# Fitting a minibinder to the helical face of an HPt domain

How does a small protein cover a surface where greasy side chains lie right beside charged ones? On this HPt domain-containing protein from Spongiibacteraceae, Leu16, Leu19, Tyr23 and Ile67 offered nonpolar surface, while Glu22, Arg30, Arg56 and His59 called for polar partners or access to water.

Target sequence: MSERELNEKPSVDAQLATLQAEYIANLYERVLPVLSLWQDYIASDYSPELLRDVYRKVHAIAGTSSILNVKPIDRLSNQVQIKIQTVLQAADIETTLIAEIGLTLNEILDVAKSGDINAPPINLNT

Starting 65-residue minibinder: SKEEEYRERLKILREEIKEFAKENGLNEYELGTLYFIAEQVAEKNPDEEVAIRLFKILMKKYVQQ

Predicted starting complex, target first:
């Protein structure tokens, strides 16, 4: 038993650590299209279809960051998700909320550009 | 080619997602997130069986949160 299971765990843990590191390394390039799409949303005079496209991309970043334990991106992208849902459900455009989303998306981009991202090892049992 | 092998791995992972989504009642945004994760797993894990094993672990972790 248990010794054989321990040998298999280091292999999976190494694969997860590699995936986490590669996700972080490519994160800036994945966030740039989100910012571009956000600008298209603004330019479209707030097309709900474009905002849903932004939401899909942010949802993907949030979910991936959560399972790969990339803490600051997980936190910031979940804040963006909540704010976007509020805009999608509102009858009118709230300019303050639009500005807040834009600022938070740029904060995500800045964090993704940095080389020092808080990403502890992934724990499969939590 | 490497591109064709990548597309085959990704196709297999997407089929896994469809079955998993039915079992867990996932919405369109959760599906999109799993597709995004699958792209990264398929890209970075050229061994097909390793990619499938790792991705199944990640799918289970995703719904447990």

All structures and binding outcomes here were computed, and none was measured. Each variant was built on and compared with the parent, meaning the best design up to that point.

## I57A, L58F and Q65A

Binder Ile57 lay against target Val12 and Leu124, Leu58 against target Leu16 and Ile67, and Gln65 hydrogen-bonded to target Ser66. Honestly, this variant looked like a big step backward in predicted binding. No reliable pose emerged. Lost packing, crowding and a missing hydrogen bond were all plausible causes.

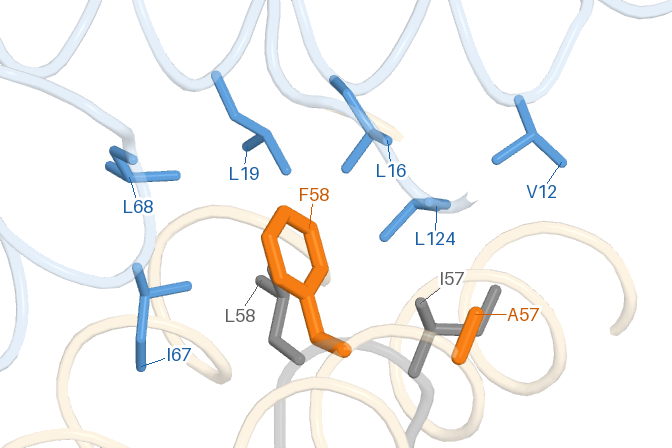
L58F and I57A near target Val12, Leu16, Ile67 and Leu124, with old side chains gray, new ones orange and target residues blue. Only one of the repeated predictions is pictured each time, with dashes for its possible hydrogen bonds; the text counts only contacts that most of the models share.

## E28V, V41P and K61R

Binder Glu28 formed a salt bridge with target Arg56, and Val41 grazed target Leu19. Lys61 rested on target Ile67 and hydrogen-bonded to the target's Asn123 backbone. Should the binder carry these replacements, its affinity was predicted to fall steeply. Its placement became uncertain. Removing a salt bridge and putting proline inside a helix were both suspects.

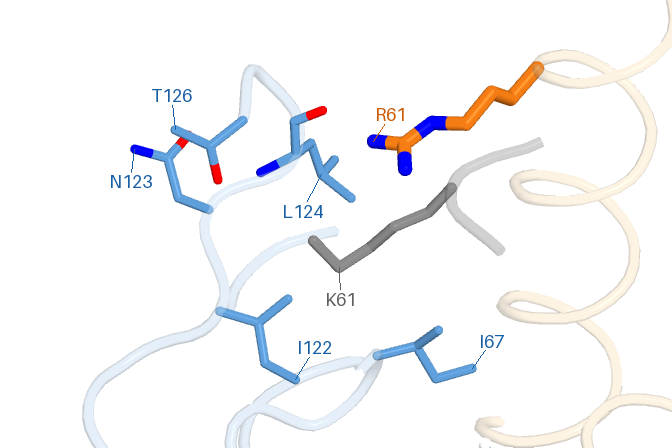
K61R, overlaid on the parent's pose, near target Ile67, Ile122 and Asn123.

## K61H

Here binder Lys61, with its contacts to target Ile67 and Asn123, changed alone. Given K61H, the variant was expected to fall far short of the parent, and it had no dependable pose. Histidine, shorter and mostly neutral, probably could not reproduce lysine's flexible reach.

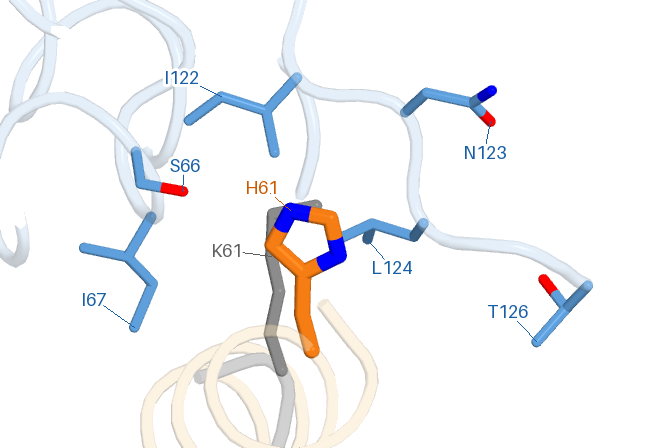
K61H near target Ile67, Asn123 and Leu124.

## E30Y, F36M and L54E

Binder Glu30 only brushed target His59. Phe36 sat among target Tyr23, Arg30, Ala60 and Thr64, and Leu54 against target Gln15 and Leu16. When it came to this trio, predicted binding got much worse. The complex could not be modelled with confidence. Losing an aromatic ring or placing a charge beside leucine could have hurt, but neither was isolated.

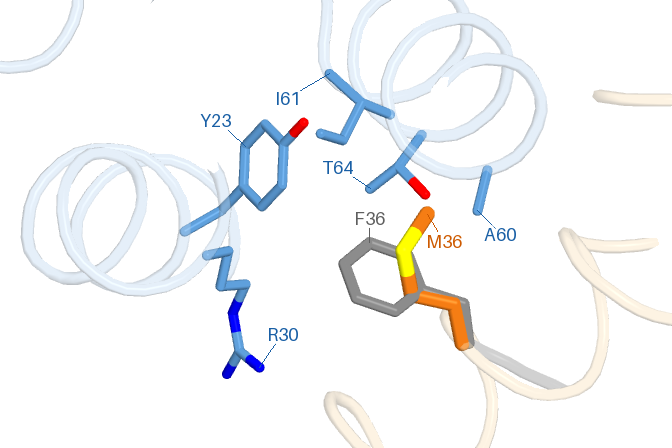
F36M, overlaid on the parent's pose, among target Tyr23, Arg30, Ala60 and Thr64.

## Y29H

Binder Tyr29 leaned on target Tyr55, Arg56 and His59, with a backbone hydrogen bond to the last. Y29H left the design a far weaker binder in the prediction, without a trustworthy pose. The smaller, more polar imidazole presumably covered this patch poorly.

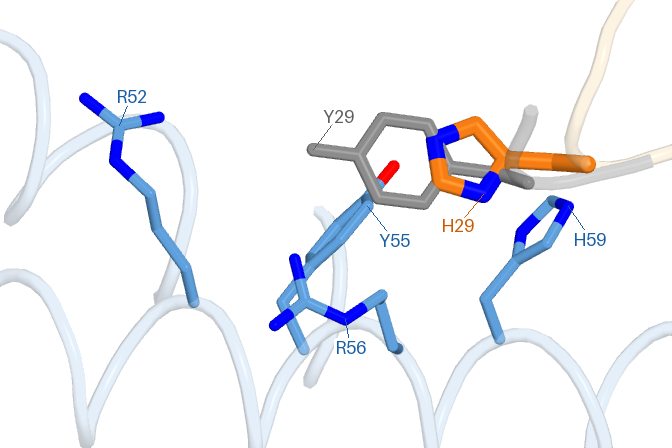
Y29H beside target Tyr55, Arg56 and His59.

## Q40V

Binder Gln40, in the second helix, lay against target Arg30. Carrying Q40V, the binder formed an interaction predicted to be stronger than the parent's. Valine packed on target Tyr23 instead, suggesting that a compact nonpolar group suited that ring's neighborhood better than an amide. Elsewhere, binder Leu58 gained target Leu68, while Phe36 lost target Tyr23 and Ile57 lost target Val12. This variant became the parent.

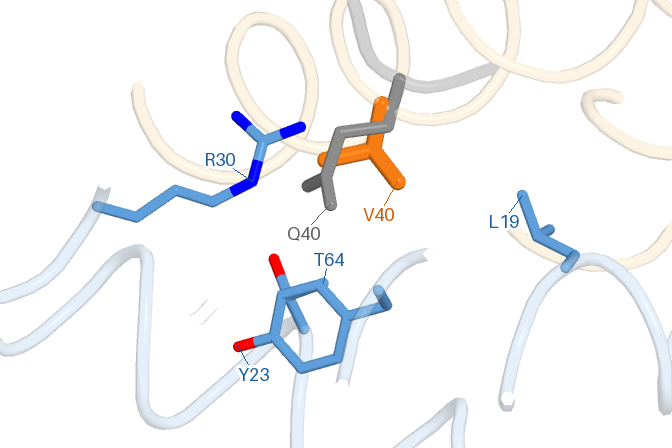
Q40V near target Leu19, Tyr23 and Arg30.

## R7E

Binder Arg7, in the first helix, had no lasting target contact. Honestly, R7E looked like a wash for predicted binding. Glutamate made no steady contact either, which probably explained why reversing the charge mattered so little. The parent stayed.

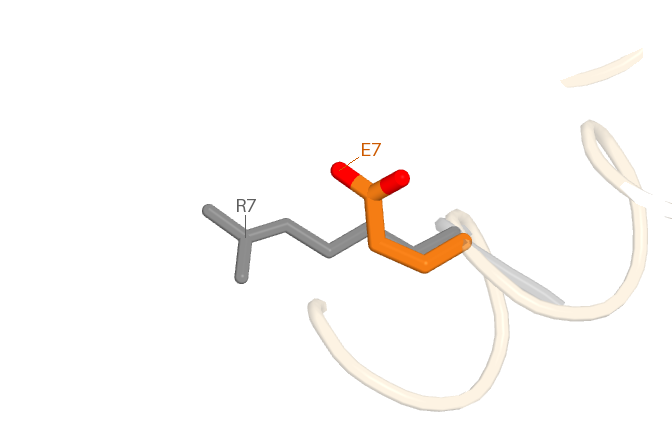
R7E, with no target residue close enough to draw.

## E30Q, N45H and K61I

Binder Glu30 and Asn45 skimmed target His59 and Leu19, respectively. Lys61 lay on target Ile67 and Ile122 and hydrogen-bonded to the target's Asn123 backbone. Should the binder take all three replacements, its computed affinity would drop sharply. Gln30 still skimmed His59, His45 made no steady contact, and Ile61 of the binder only grazed target Ile67 and Leu124. Binder Ile57 traded target Leu124 for Val12. Losing lysine's reach was a plausible cause, though Glu30's charge went too.

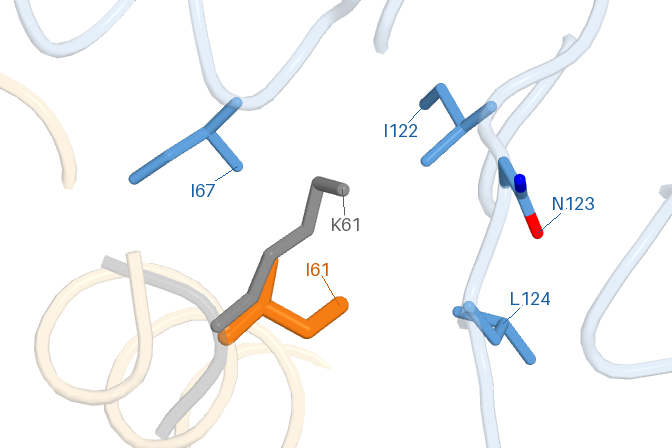
K61I near target Ile67, Ile122, Asn123 and Leu124.

## Y35E, I37V and K44V

Binder Tyr35 had no steady target partner, Ile37 touched target Thr64 and Ile67, and Lys44 touched target Leu19 and Glu22. Given these replacements, the variant was expected to surpass the parent. Both valines kept their predecessors' contacts, Glu35 stayed clear, and binder Phe36 added target Tyr23 and Ile61. Smaller side chains may have let the helix settle closer, but no single replacement could be credited. All three were carried forward.

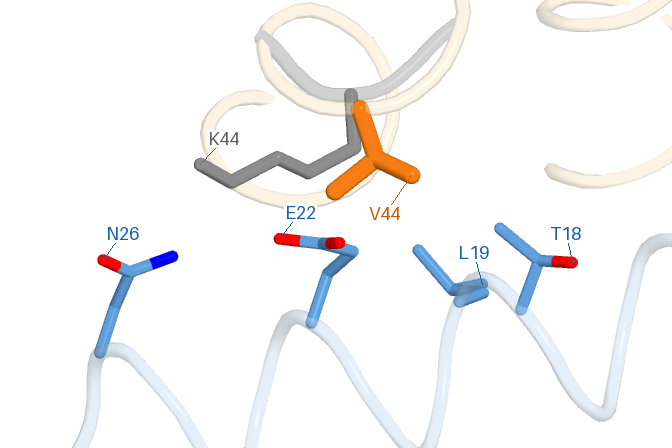
K44V near target Leu19 and Glu22.

## Y29F

Binder Tyr29 still rested on target Tyr55, Arg56 and His59. When it came to Y29F, predicted binding stayed about where it was. Phenylalanine preserved that packing and the backbone hydrogen bond. Taken with Y29H, this suggested that the six-membered ring mattered and the hydroxyl was dispensable. The parent kept tyrosine.

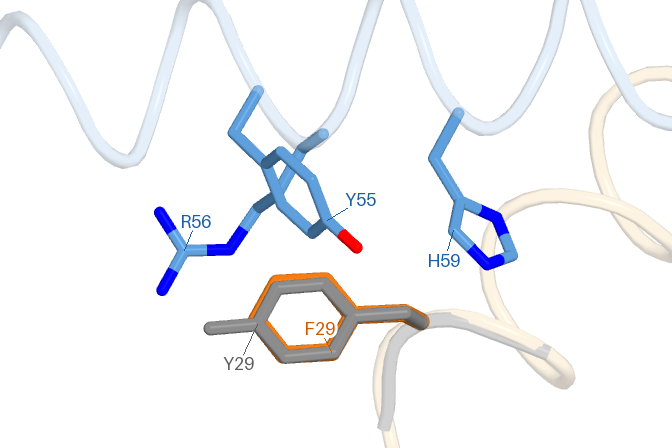
Y29F beside target Tyr55, Arg56 and His59.

## E49P

Binder Glu49, early in the third helix, had no persistent target contact. E49P left the design a much weaker predicted binder, with no credible pose. Contacts did not explain this. Proline may have disturbed the backbone next to binder Val50, which touched target Gln15.

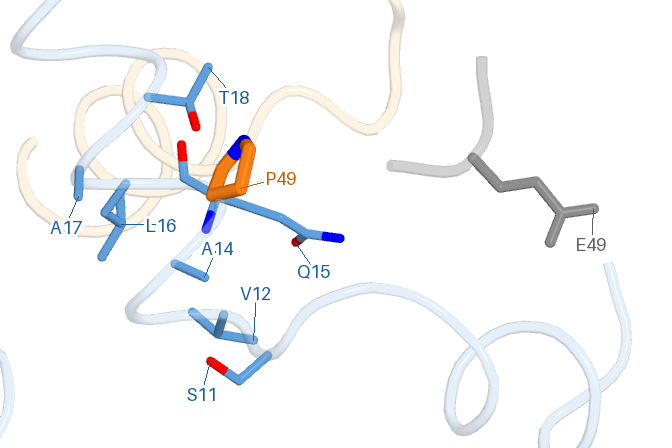
E49P, overlaid on the parent's pose, near target Val12, Gln15 and Leu16.

## V40I, R53T and L54F

Binder Val40 touched target Tyr23, Arg53 grazed target Val12, and Leu54 met target Gln15 and Leu16. Carrying these replacements, the binder formed a weaker modelled interaction than the parent. Ile40 added target Leu19 and Arg30, Phe54 also reached Leu19, and Thr53 made no steady contact. However, binder Phe36, Val37 and Val50 lost target Ile61, Ile67 and Gln15, respectively. The extra bulk may have propped the surfaces apart.

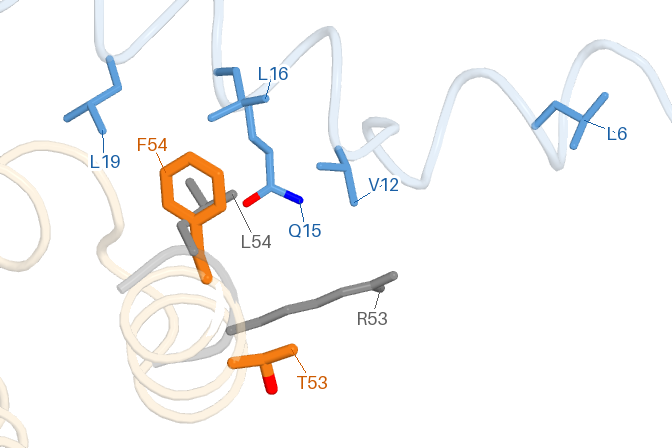
L54F and R53T near target Val12, Gln15, Leu16 and Leu19.

## Y62W

Binder Tyr62 rested on target Ile67. Honestly, Y62W looked like a step backward in computed binding. Tryptophan kept that contact, but binder Val37 and Lys61 both lost theirs with Ile67. The larger ring probably displaced neighbors sharing the same target side chain.

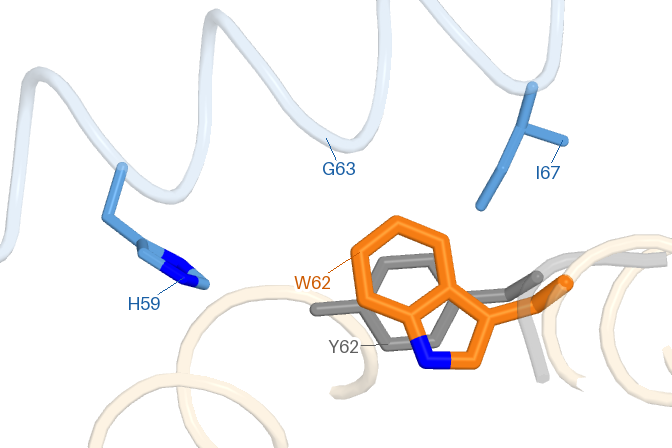
Y62W near target His59, Gly63 and Ile67.

## E43D

Binder Glu43 formed a salt bridge with target Arg30. Should the binder carry E43D, its affinity was predicted to hold roughly steady. Aspartate kept the bridge, so the flexible arginine apparently accommodated a shorter acid. Glutamate remained in the parent.

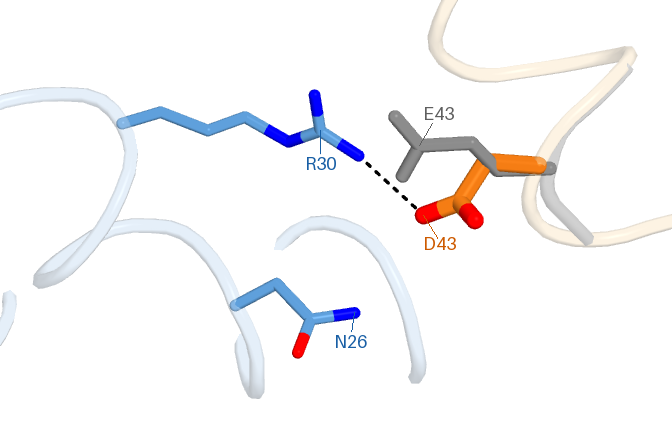
E43D near target Asn26 and Arg30.

## G32E, F36W and Q65Y

Binder Gly32 barely met target Ala60, Phe36 nestled among target Tyr23, Arg30, Ala60, Ile61 and Thr64, and Gln65 hydrogen-bonded to target Ser66. Given these replacements, the variant was expected to bind far less well than the parent. Glu32 gained a salt bridge to target Arg56 and Trp36 kept the old ring's partners, but Tyr65 lost contact. Binder Tyr29 and Thr33 also lost their hydrogen bonds to target His59, perhaps because added bulk lifted the helix.

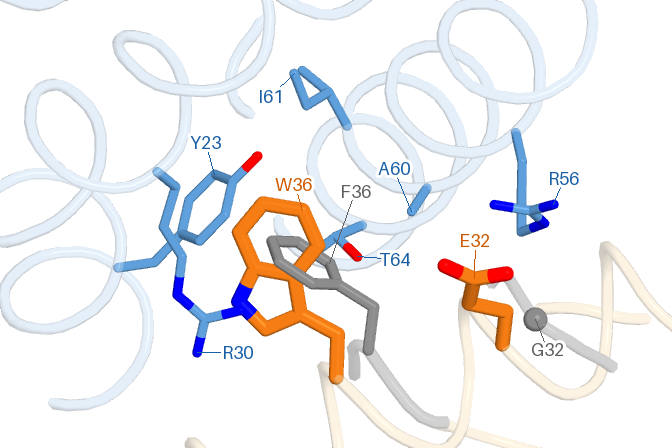
F36W and G32E near target Tyr23, Arg30, Arg56 and Ala60.

## K61P

Binder Lys61 lay across target Ile67 and Ile122. When it came to K61P, predicted binding got far worse. Proline made no steady contact, and the pose shifted. Binder Glu43 left target Arg30 to Glu39 and approached the like-charged target Glu22, while Val37 and Val41 lost packing. Proline probably both removed lysine's reach and distorted the helix.

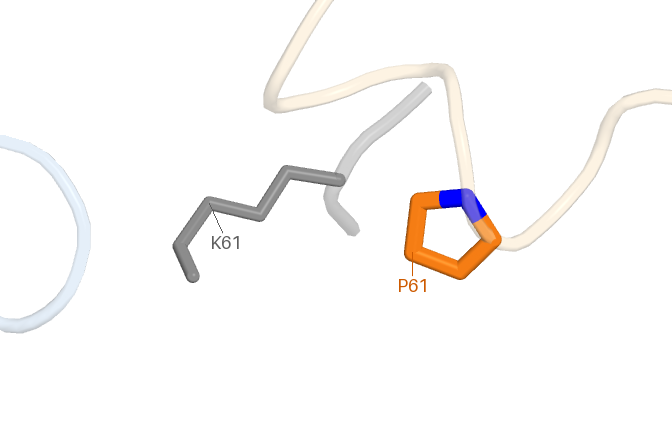
K61P, with the parent overlaid on the variant's pose and no target residue close enough to draw.

## E30Y

Binder Glu30, only marginally in touch with target His59, was now replaced alone. E30Y left the design a far weaker binder in the calculation. Tyrosine found no steady partner, binder Glu28 lost its bridge to target Arg56, and Tyr29 came off target Tyr55 and Arg56. Glutamate may have helped position this stretch, though its own faint contact did not explain the size of the drop.

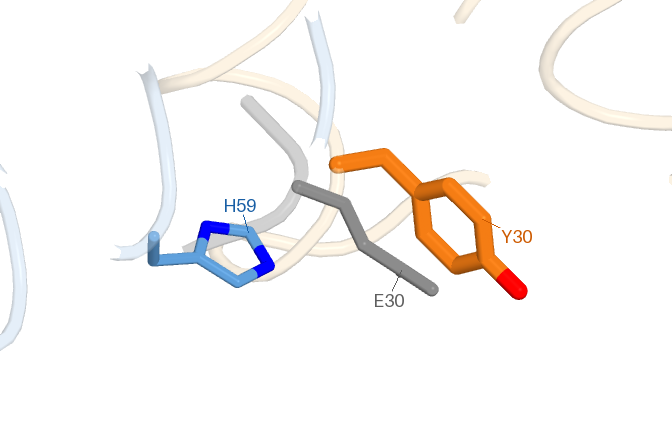
E30Y near target His59.

## E28K

Binder Glu28 was paired with target Arg56. Carrying E28K, the binder formed an interaction predicted to be much weaker than the parent's. Lysine had no steady contact, binder Tyr29 and Thr33 lost hydrogen bonds to target His59, and Thr33 left target Ala60. Turning attraction into repulsion likely loosened this end of the helix.

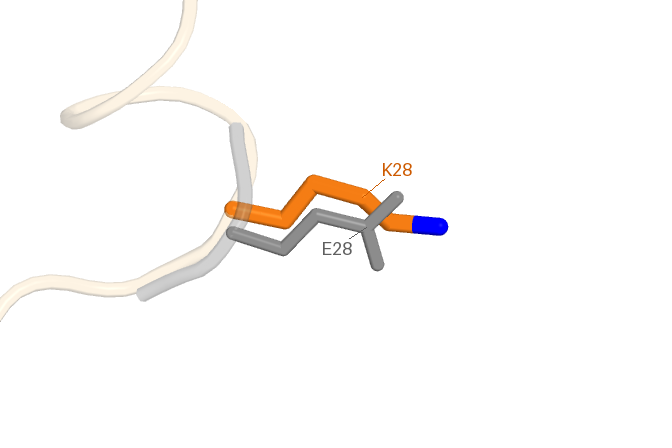
E28K, with the parent overlaid on the variant's pose and no target residue close enough to draw.

## N24H, L34F and F36I

Binder Asn24 and Leu34 had no steady target contacts, while Phe36 occupied its site between target Tyr23 and Thr64. Honestly, this combination looked like a setback for predicted binding. His24 stayed clear, Phe34 reached target Ile67, and Ile36 kept the ring's partners. Binder Thr33 gained a backbone hydrogen bond to target Thr64 and Glu39 a bridge to target Arg30, but Tyr29 and Thr33 lost their hydrogen bonds to target His59. The gains apparently did not compensate.

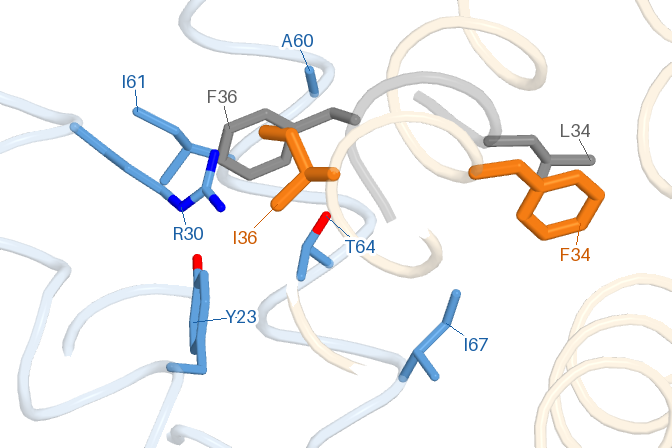
F36I and L34F near target Tyr23, Ala60, Thr64 and Ile67.

## What this target wanted

The best design combined Y35E, I37V, Q40V and K44V. It had a confidently modelled interface and was predicted to bind far better than the starting design.

Final sequence: SKEEEYRERLKILREEIKEFAKENGLNEYELGTLEFVAEVVAEVNPDEEVAIRLFKILMKKYVQQ

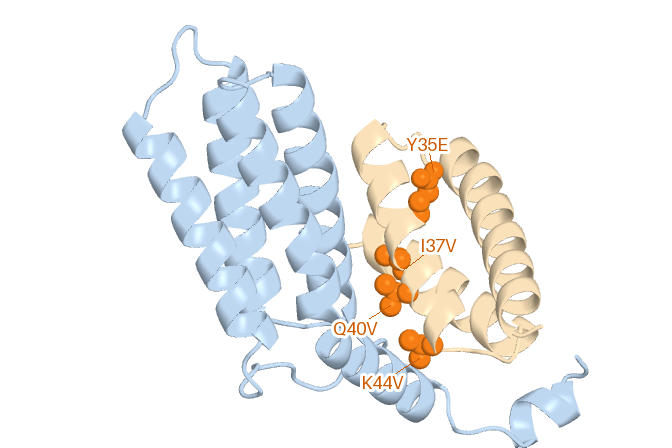
The final complex, with the target pale blue, the binder pale orange and side chains differing from the start as orange spheres.

The predictions favored a second binder helix with acids at 28 and 43, facing target Arg56 and Arg30, and either glutamate or aspartate served at 43. Between them, they favored tyrosine or phenylalanine at 29, glutamate at 30, and intact hydrogen bonds from binder residues 29 and 33 to target His59. Binder Phe36 was the central packing residue, although it was never replaced alone. Compact valines at 37, 40 and 44 suited target Ile67, Tyr23 and Leu19, with only Val40 supported by a single replacement.

On the third helix, the favored design kept aliphatic side chains at 54, 57 and 58, a long lysine at 61, and tyrosine rather than tryptophan at 62. The predictions argued against helical prolines, a positive charge facing target Arg56, and extra bulk that won new contacts at the expense of existing ones.